# Tuning a nanobody against a TerB family protein

The target is a TerB family tellurite resistance protein from Bacteroidales: MDALVKSQFLCLYCMVLADGIIDALEMEKLYKIGTEQYGLTQAEITSAVRDAGTSFIFPESLPDKIRLLMNLAEIALADNDIDPTEKALMRKYIIKMGFLESNADGISDFIFSAVQNHLTLEQVLNSISNN

The starting binder is a nanobody (VHH): EVQLVESGGGLVQAGGSLRLSCAASGSTFRRNLTRWYRQAPGKQRELVASILSTGSTDYVDSVKGRFTISRDNAENTLYLQMNSLKPEDTAVYYCWDFIMTDYAESYWGQGTQVTVSS

In silico complex, binder last:
């Protein structure tokens, strides 16, 4: 499995673990994202979540950052409620992706609003590129 | 640089209506998320309503059914139609713009006072 793919997937898994309780709905979304977006088998997903020693590598392009953030929000919203730990983790990842800390709450609000309103990645990316 | 200017505030009796406006200037209209916040004296600033550039809206429960957020792309203007106003709606209302770029940008307006008398 590619190191960048593994790293991004482990970010999603950390969101599942954010409150210390593995939620079945969050795990279902994690497996769906892994198979449909990353082309992973269930065995590869299981192997990735066992590897706690992997360093995190974040995407560099804005579209790839948006994809990861939306996937993180999908997992956090699996039960229609955002745990404070999940919100804090989202904020941490936004900063690690290279955004200014002063803008982290705005980015988080935008991504969660987009996911809550069921926007696709394509819809979000189109809205960003339009004047 | 985006500049936001609110208008439409004032004094109104309970049960009345006001329409707030927030005009954006300085750059192209790419407001990915725009919001109205309000802050009563001695209180924390609170979210009132949000609108995505796609048109999707969200409201805090206390204003659902009474307030309507909208935007006019041709005039680069955000609106808040406030109906059935209550004294607890008294606050300074701020518009807030968010633009998703490689660095993200956000801007606050100066605020407009809304006072609802009983």

The site is largely helical. Target Ile66, Phe99, Ile107, Phe110 and Ile128 offer nonpolar surface, while target Asn103, Asp109, Ser113, Asn117, Ser127 and Asn131 offer polar groups. The nanobody meets it with all three binding loops, CDR1, CDR2 and CDR3.

All structures and outcomes here are computed predictions, untested by experiment. Numbering is sequential along each chain and follows no antibody scheme. Mutations are always in the binder, and each variant is built from and compared with the template, the best design so far.

## 1. Met100→Tyr

Q: Met100 in CDR3 nestles among target Ile66, Phe99, Ile107, Phe110 and Ile128. Does Met100→Tyr damage predicted binding?

A: It does; predicted binding suffers badly. The variant cannot be placed reliably on the target, so its contacts are unknown. A flexible methionine probably fits this nonpolar pocket in a way that a rigid ring with a hydroxyl cannot.

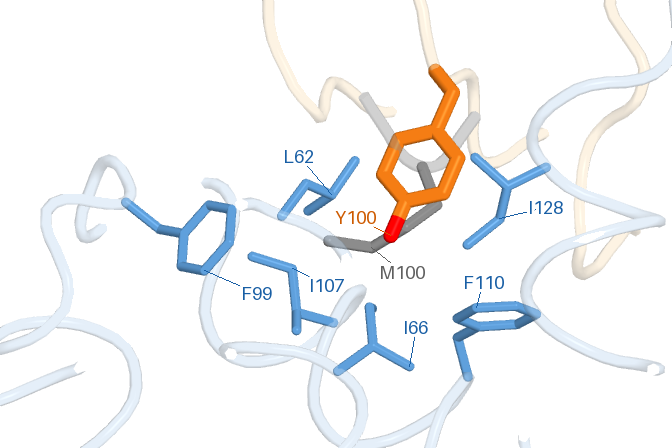
Met100→Tyr is laid onto the template's pose near target Phe99, Ile107 and Phe110, with the old side chain gray, the new one orange and target residues blue. Each close-up shows one of several predicted models, with close polar atoms joined by dashes; the text follows the consensus of the predictions, so the two can differ.

## 2. Asn32→Ser + Asp58→Asn

Q: Asn32 in CDR1 touches target Phe110 and Ile128 and hydrogen-bonds to the backbone of target Ser127. Asp58 in CDR2 hydrogen-bonds to target Asn117. Does Asn32→Ser + Asp58→Asn bring stronger predicted binding?

A: No, modelled binding weakens. Asn58 keeps its bond, but Ser32 retains only target Phe110. Binder Ser53 gains a hydrogen bond to target Ser127. Serine's shorter reach may be the cost, although the lost charge at 58 could also matter.

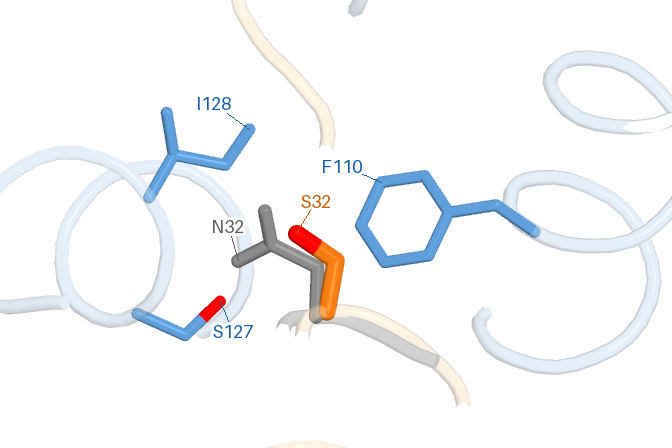
Asn32→Ser is shown with target Phe110, Ser127 and Ile128.

## 3. Asp102→Glu + Tyr103→Thr

Q: In CDR3, Asp102 grazes target Leu62 and Phe99, and the Tyr103 backbone hydrogen-bonds to target Asn103. Is predicted binding tighter or looser after Asp102→Glu + Tyr103→Thr?

A: Tighter, by prediction, and both mutations enter the template. Glu102 rests against target Leu62, while Thr103 keeps the backbone bond, which needs no aromatic ring. Glutamate's extra methylene may help it reach the leucine, but neither mutation is tested alone.

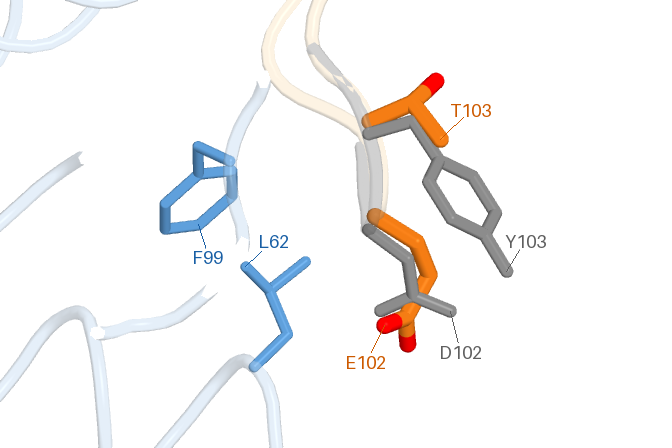
Asp102→Glu + Tyr103→Thr appears beside target Leu62 and Phe99.

## 4. Leu52→Thr + Met100→Leu

Q: Leu52 in CDR2 lies against target Phe110, Ser113 and Asn117, and Met100 against target Phe99, Ile107, Phe110 and Ile128. Does Leu52→Thr + Met100→Leu harm modelled binding?

A: It does; the predicted loss is large, and no dependable complex emerges. Both replacements are shorter and may leave gaps around target Phe110, though their effects cannot be separated.

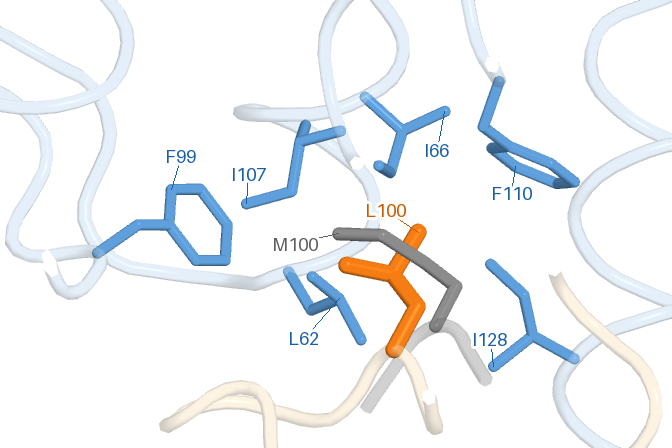
Met100→Leu is drawn with target Phe99, Ile107, Phe110 and Ile128.

## 5. Arg30→Ile

Q: Arg30 in CDR1 leans on Asn130 and Asn131 at the end of the target chain. Does Arg30→Ile strengthen predicted binding?

A: Yes, stronger binding is predicted, and Ile30 joins the template. Its backbone hydrogen-bonds to target Asn131, as do binder Asn32 and the backbone of binder Met100. None of these bonds uses the isoleucine side chain, so removing the long arginine may simply let the target's tail settle closer.

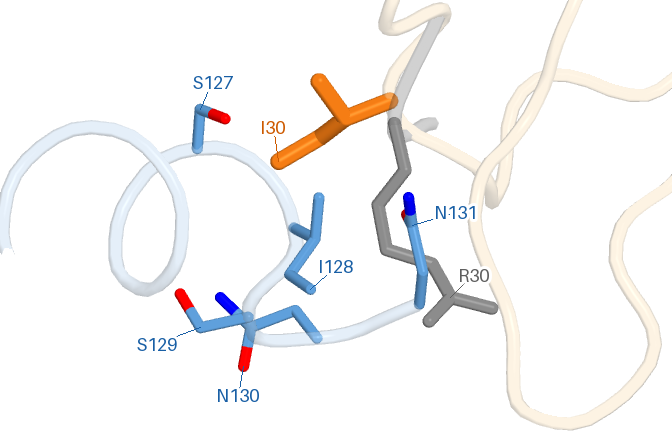
Arg30→Ile is shown alongside target Ser127 through Asn131.

## 6. Thr54→Asn + Asp58→Glu

Q: In CDR2, Thr54 contacts target Leu119 and Asp58 hydrogen-bonds to target Asn117. Should we expect tighter or looser binding after Thr54→Asn + Asp58→Glu?

A: Neither, really; predicted binding is about level, and the template stays. Asn54 still meets target Leu119, Glu58 only brushes target Asn117, and binder Asn32 gains a hydrogen bond to target Ser127. The bond lost at 58 may be dispensable or offset.

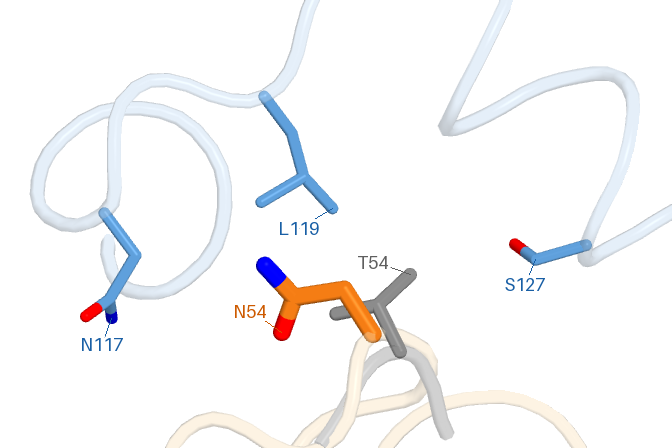
Thr54→Asn appears with target Asn117, Leu119 and Ser127.

## 7. Leu33→Ile + Arg35→Ser + Ser56→Asp

Q: In CDR1, Leu33 touches target Asp109 and Phe110, and Arg35 forms a salt bridge with that aspartate. Ser56 in CDR2 meets target Asn117. Does Leu33→Ile + Arg35→Ser + Ser56→Asp damage computed binding?

A: It does; computed binding falls sharply. Ile33 keeps only target Phe110, Ser35 has no lasting contact, and Asp56 stays on target Asn117. New hydrogen bonds join binder Tyr37 to target Asp109 and binder Asp58 to target Ser113. The missing salt bridge is a plausible cause, though not an isolated one.

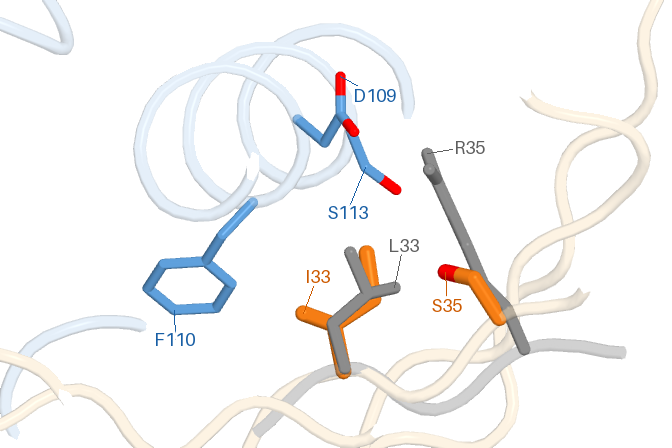
Leu33→Ile + Arg35→Ser is drawn with target Asp109, Phe110 and Ser113.

## 8. Trp96→Gly + Ile99→Thr + Met100→Trp

Q: In CDR3, Trp96 covers target Gly106, Ile99 grazes target Asn131, and Met100 fills its pocket while its backbone bonds to that asparagine. Does Trp96→Gly + Ile99→Thr + Met100→Trp give stronger predicted binding?

A: No, predicted binding weakens greatly, with no trustworthy placement. A target glycine leaves room for a broad ring, so Gly96 may open a void, while Trp100 may overfill the pocket.

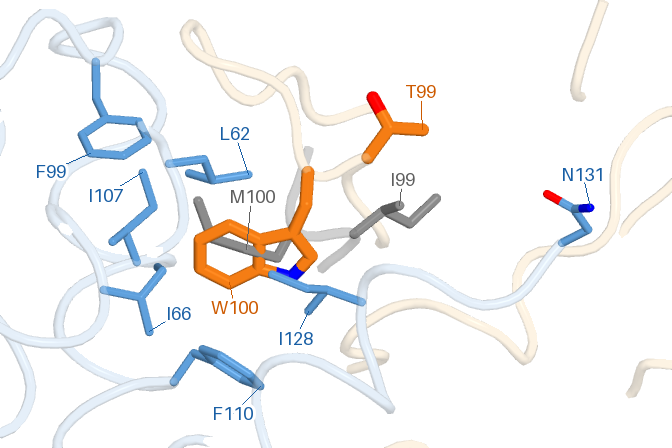
Ile99→Thr + Met100→Trp is shown near target Phe99, Ile107, Phe110 and Asn131.

## 9. Leu52→Phe

Q: Leu52 sits against target Phe110, Ser113 and Asn117. Is modelled binding tighter or looser after Leu52→Phe?

A: Much looser, in the model. The ring additionally reaches target Ala114 and Leu119, and binder Arg35 hydrogen-bonds to target Ser113. However, binder Leu33 and Arg35 lose their packing against target Asp109, and binder Thr54 loses target Leu119. The extra bulk seems to gain local contact at the expense of the surrounding fit.

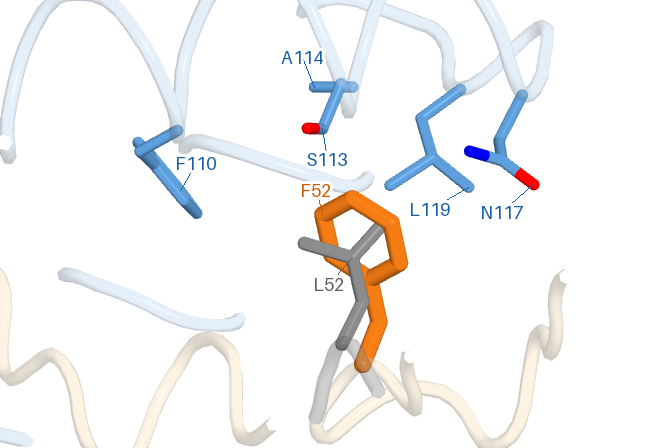
Leu52→Phe appears among target Phe110, Ser113, Ala114, Asn117 and Leu119.

## 10. Ser106→Asp

Q: Ser106 in CDR3 only skims target Asn103. Does Ser106→Asp hurt predicted binding?

A: It does; binding is expected to suffer. Asp106 makes just glancing contact with target Ser102 and Asn103, which does not explain the decline. A negative charge without a partner may be unwelcome here.

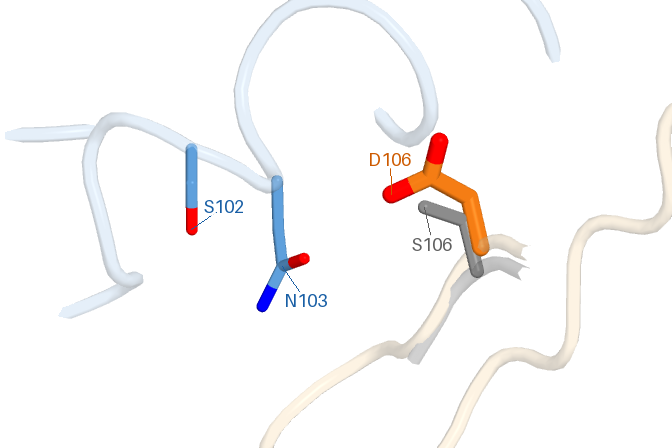
Ser106→Asp is drawn beside target Ser102 and Asn103.

## 11. Ser53→Gly + Ser106→Asn

Q: Ser53 in CDR2 lightly touches target Ser127, as Ser106 does target Asn103. Does Ser53→Gly + Ser106→Asn bring stronger modelled binding?

A: No; predicted binding roughly matches the template, which is kept. Gly53 has no stable contact, and Asn106 hydrogen-bonds to target Asn103. A neutral amide may suit position 106 better than a carboxylate, though the second mutation clouds the comparison.

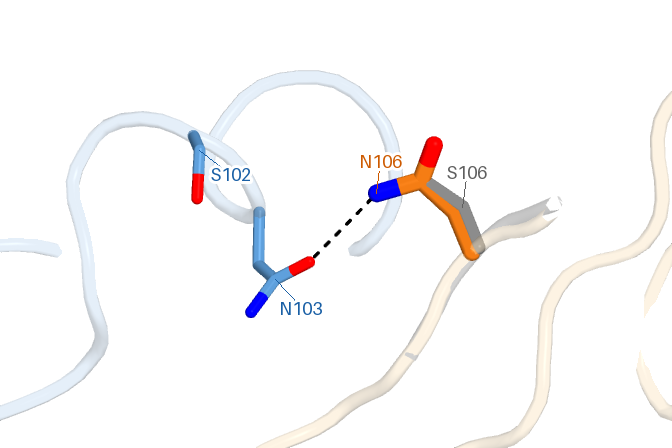
Ser106→Asn is shown with target Ser102 and Asn103.

## 12. Phe29→Leu + Thr54→Asn + Ala104→Gly

Q: Phe29 in CDR1 rests on target Asn131, and Thr54 on target Leu119. Ala104 in CDR3 touches target Asn103 and Ile107, with a backbone hydrogen bond to the former. Is predicted binding tighter or looser after Phe29→Leu + Thr54→Asn + Ala104→Gly?

A: Tighter, as computed, and all three pass into the template. Yet Leu29 has no persistent contact, Gly104 only brushes its former partners, and binder Asp58 loses its bond to target Asn117. Asn54 stays on target Leu119. These contacts do not explain the gain; glycine might let CDR3 relax.

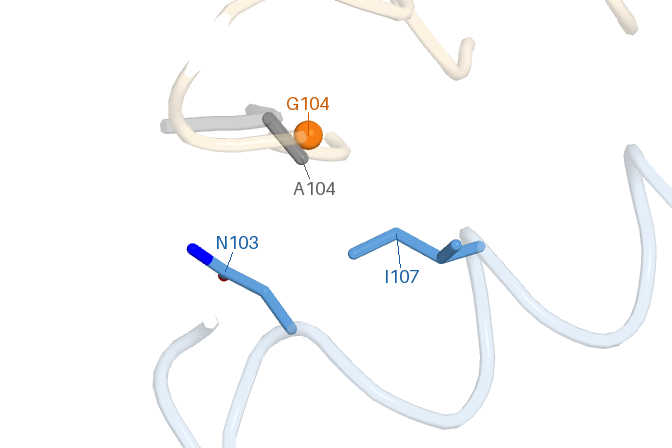
Ala104→Gly appears next to target Asn103 and Ile107.

## 13. Trp96→Thr + Met100→Tyr

Q: Trp96 lies over target Gly106, and Met100 among target Phe99, Ile107, Phe110 and Ile128. Does Trp96→Thr + Met100→Tyr damage predicted binding?

A: It does; predicted binding drops steeply, leaving the complex uncertain. Tyr100 alone has a similar effect in variant 1 and may be enough here, so this says little about Thr96.

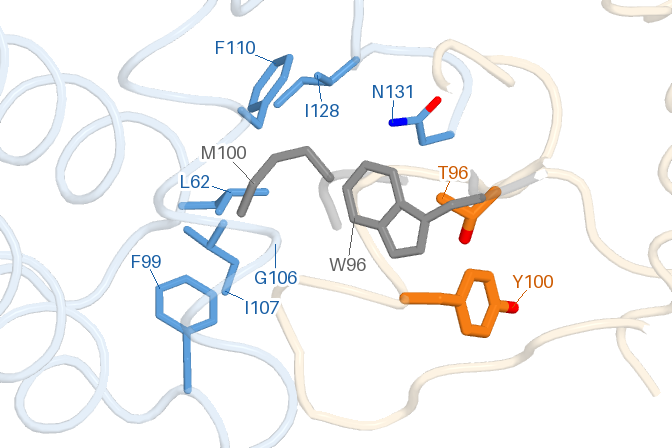
Trp96→Thr + Met100→Tyr is overlaid on the template's pose with target Phe99, Gly106, Ile107 and Phe110.

## 14. Leu33→Lys + Phe98→Ile

Q: Leu33 contacts target Asp109 and Phe110, and Phe98 in CDR3 spans target Gly106, Ile107 and Phe110. Does Leu33→Lys + Phe98→Ile strengthen computed binding?

A: No, computed binding is far weaker, and no reliable arrangement is found. Lysine could in principle pair with target Asp109, but adding a charge and removing a ring probably disrupts the nonpolar cover over target Phe110.

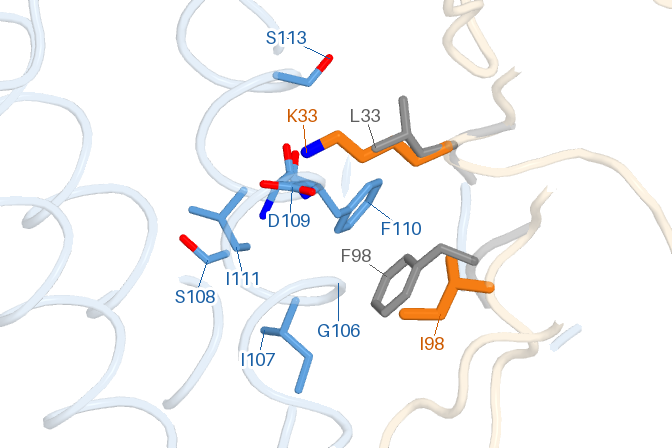
Leu33→Lys + Phe98→Ile is laid onto the template's pose beside target Gly106, Ile107, Asp109 and Phe110.

## 15. Ile30→Phe + Arg35→Glu + Thr101→Val

Q: Ile30 now only grazes target Ser127, Asn130 and Asn131. Arg35 pairs with target Asp109, and Thr101 in CDR3 skims target Leu62, Phe99 and Asn131. Should we expect tighter or looser binding after Ile30→Phe + Arg35→Glu + Thr101→Val?

A: Far looser, by prediction, with no credible placement. Glu35 would swap a salt bridge for charge repulsion. That reading agrees with variant 7, though other mutations accompany the change both times.

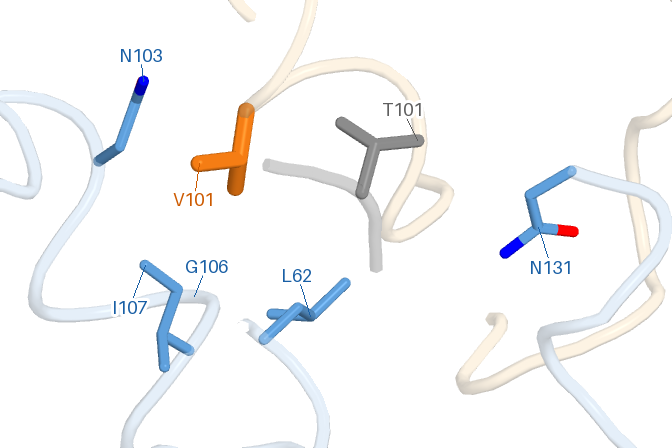
Thr101→Val is overlaid on the template's pose with target Leu62, Asn103, Ile107 and Asn131.

## 16. Ile30→Thr + Thr103→Tyr + Gly104→Asn

Q: Ile30 brushes the target's tail, the Thr103 backbone bonds to target Asn103, and Gly104 skims target Asn103 and Ile107. Does Ile30→Thr + Thr103→Tyr + Gly104→Asn harm modelled binding?

A: It does; modelled binding suffers heavily. Still, Thr30 hydrogen-bonds to target Asn131, Tyr103 keeps the backbone bond, and Asn104 restores the contacts alanine once made. Binder Leu29, Asn32 and Asp58 also gain contacts. The richer interface leaves the loss unexplained, although loop strain is possible.

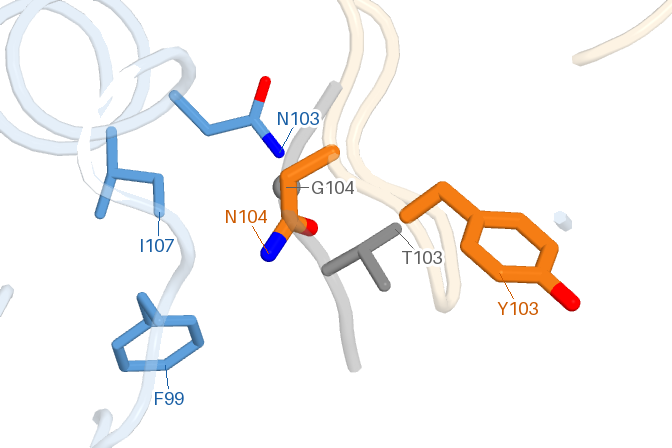
Thr103→Tyr + Gly104→Asn is shown with target Phe99, Asn103 and Ile107.

## 17. Leu33→Gly + Leu52→Asn + Ser53→Ala

Q: Leu33 meets target Asp109 and Phe110, Leu52 meets target Phe110, Ser113, Asn117 and Leu119, and Ser53 grazes target Leu119 and Ser127. Does Leu33→Gly + Leu52→Asn + Ser53→Ala bring stronger predicted binding?

A: No, predicted binding weakens greatly and the nanobody shifts. Gly33 and Ala53 make only faint contact, while Asn52 hydrogen-bonds to target Ser113 and touches target Leu119. Some contacts form elsewhere, but binder Asn32 loses target Phe110, Ser127 and Asn131. Removing both leucines probably takes away the nonpolar support that positions the binder.

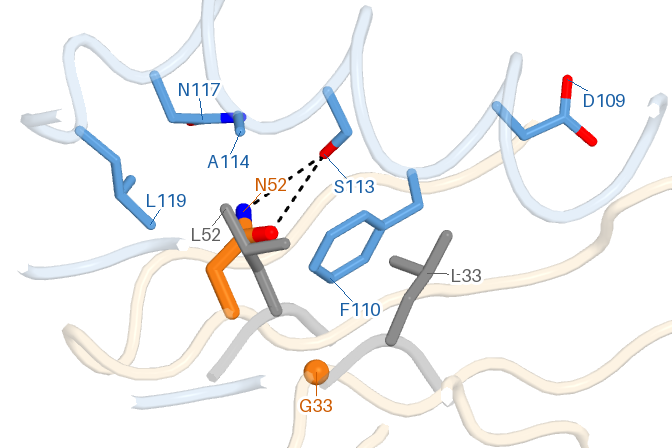
Leu33→Gly + Leu52→Asn appears with target Asp109, Phe110, Ser113 and Leu119.

## 18. Phe98→Tyr + Ile99→Pro + Gly104→Pro

Q: Phe98 covers target Gly106, Ile107 and Phe110, Ile99 now rests on target Asn131, and Gly104 brushes target Asn103 and Ile107. Is computed binding tighter or looser after Phe98→Tyr + Ile99→Pro + Gly104→Pro?

A: Much looser, as computed, and the binder's position is unresolved. Two prolines may distort CDR3, and tyrosine may push a hydroxyl into nonpolar surroundings. No single cause can be assigned.

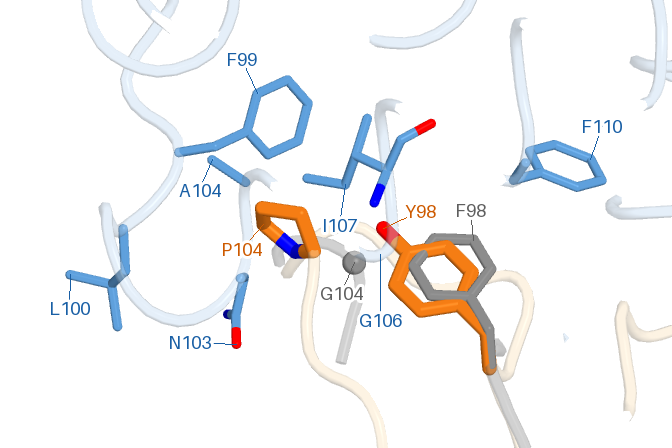
Phe98→Tyr + Gly104→Pro is laid onto the template's pose near target Asn103, Gly106, Ile107 and Phe110.

## The resulting design

The best design overall is variant 12: EVQLVESGGGLVQAGGSLRLSCAASGSTLIRNLTRWYRQAPGKQRELVASILSNGSTDYVDSVKGRFTISRDNAENTLYLQMNSLKPEDTAVYYCWDFIMTETGESYWGQGTQVTVSS

It carries Phe29→Leu + Arg30→Ile + Thr54→Asn + Asp102→Glu + Tyr103→Thr + Ala104→Gly. It is predicted to bind far better than the starting nanobody, and its interface is modelled with confidence.

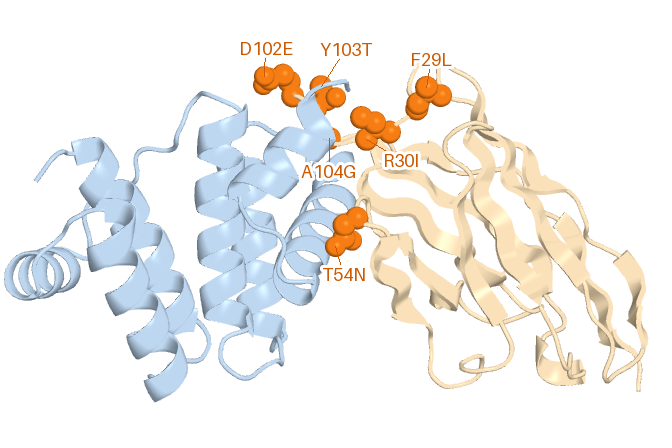
The whole final complex shows the target in pale blue and the binder in pale orange, with side chains that differ from the start as orange spheres.

## What this target wants from a binder

The predictions favor a closely fitted nonpolar core around target Ile107 and Phe110. On the binder, that means flexible methionine at 100, medium-sized leucines at 33 and 52, and aromatic rings at 96 and 98 over target Gly106. The evidence is most direct for Met100 and Leu52, each of which is mutated alone.

Around that core, they favor a positive Arg35 facing target Asp109 and an amide at binder position 32 reaching target Ser127 and Asn131. The predicted gains come at the binder's rim: Ile30 alone, Glu102 with Thr103, and Leu29 with Asn54 and Gly104.

The predictions argue against aromatic bulk at binder positions 52 and 100 and against aspartate at 106. Combined mutations also caution against shrinking the core, giving up the salt bridge or putting prolines into CDR3. Extra contacts alone are a poor guide, since a variant can gain them while its predicted binding falls.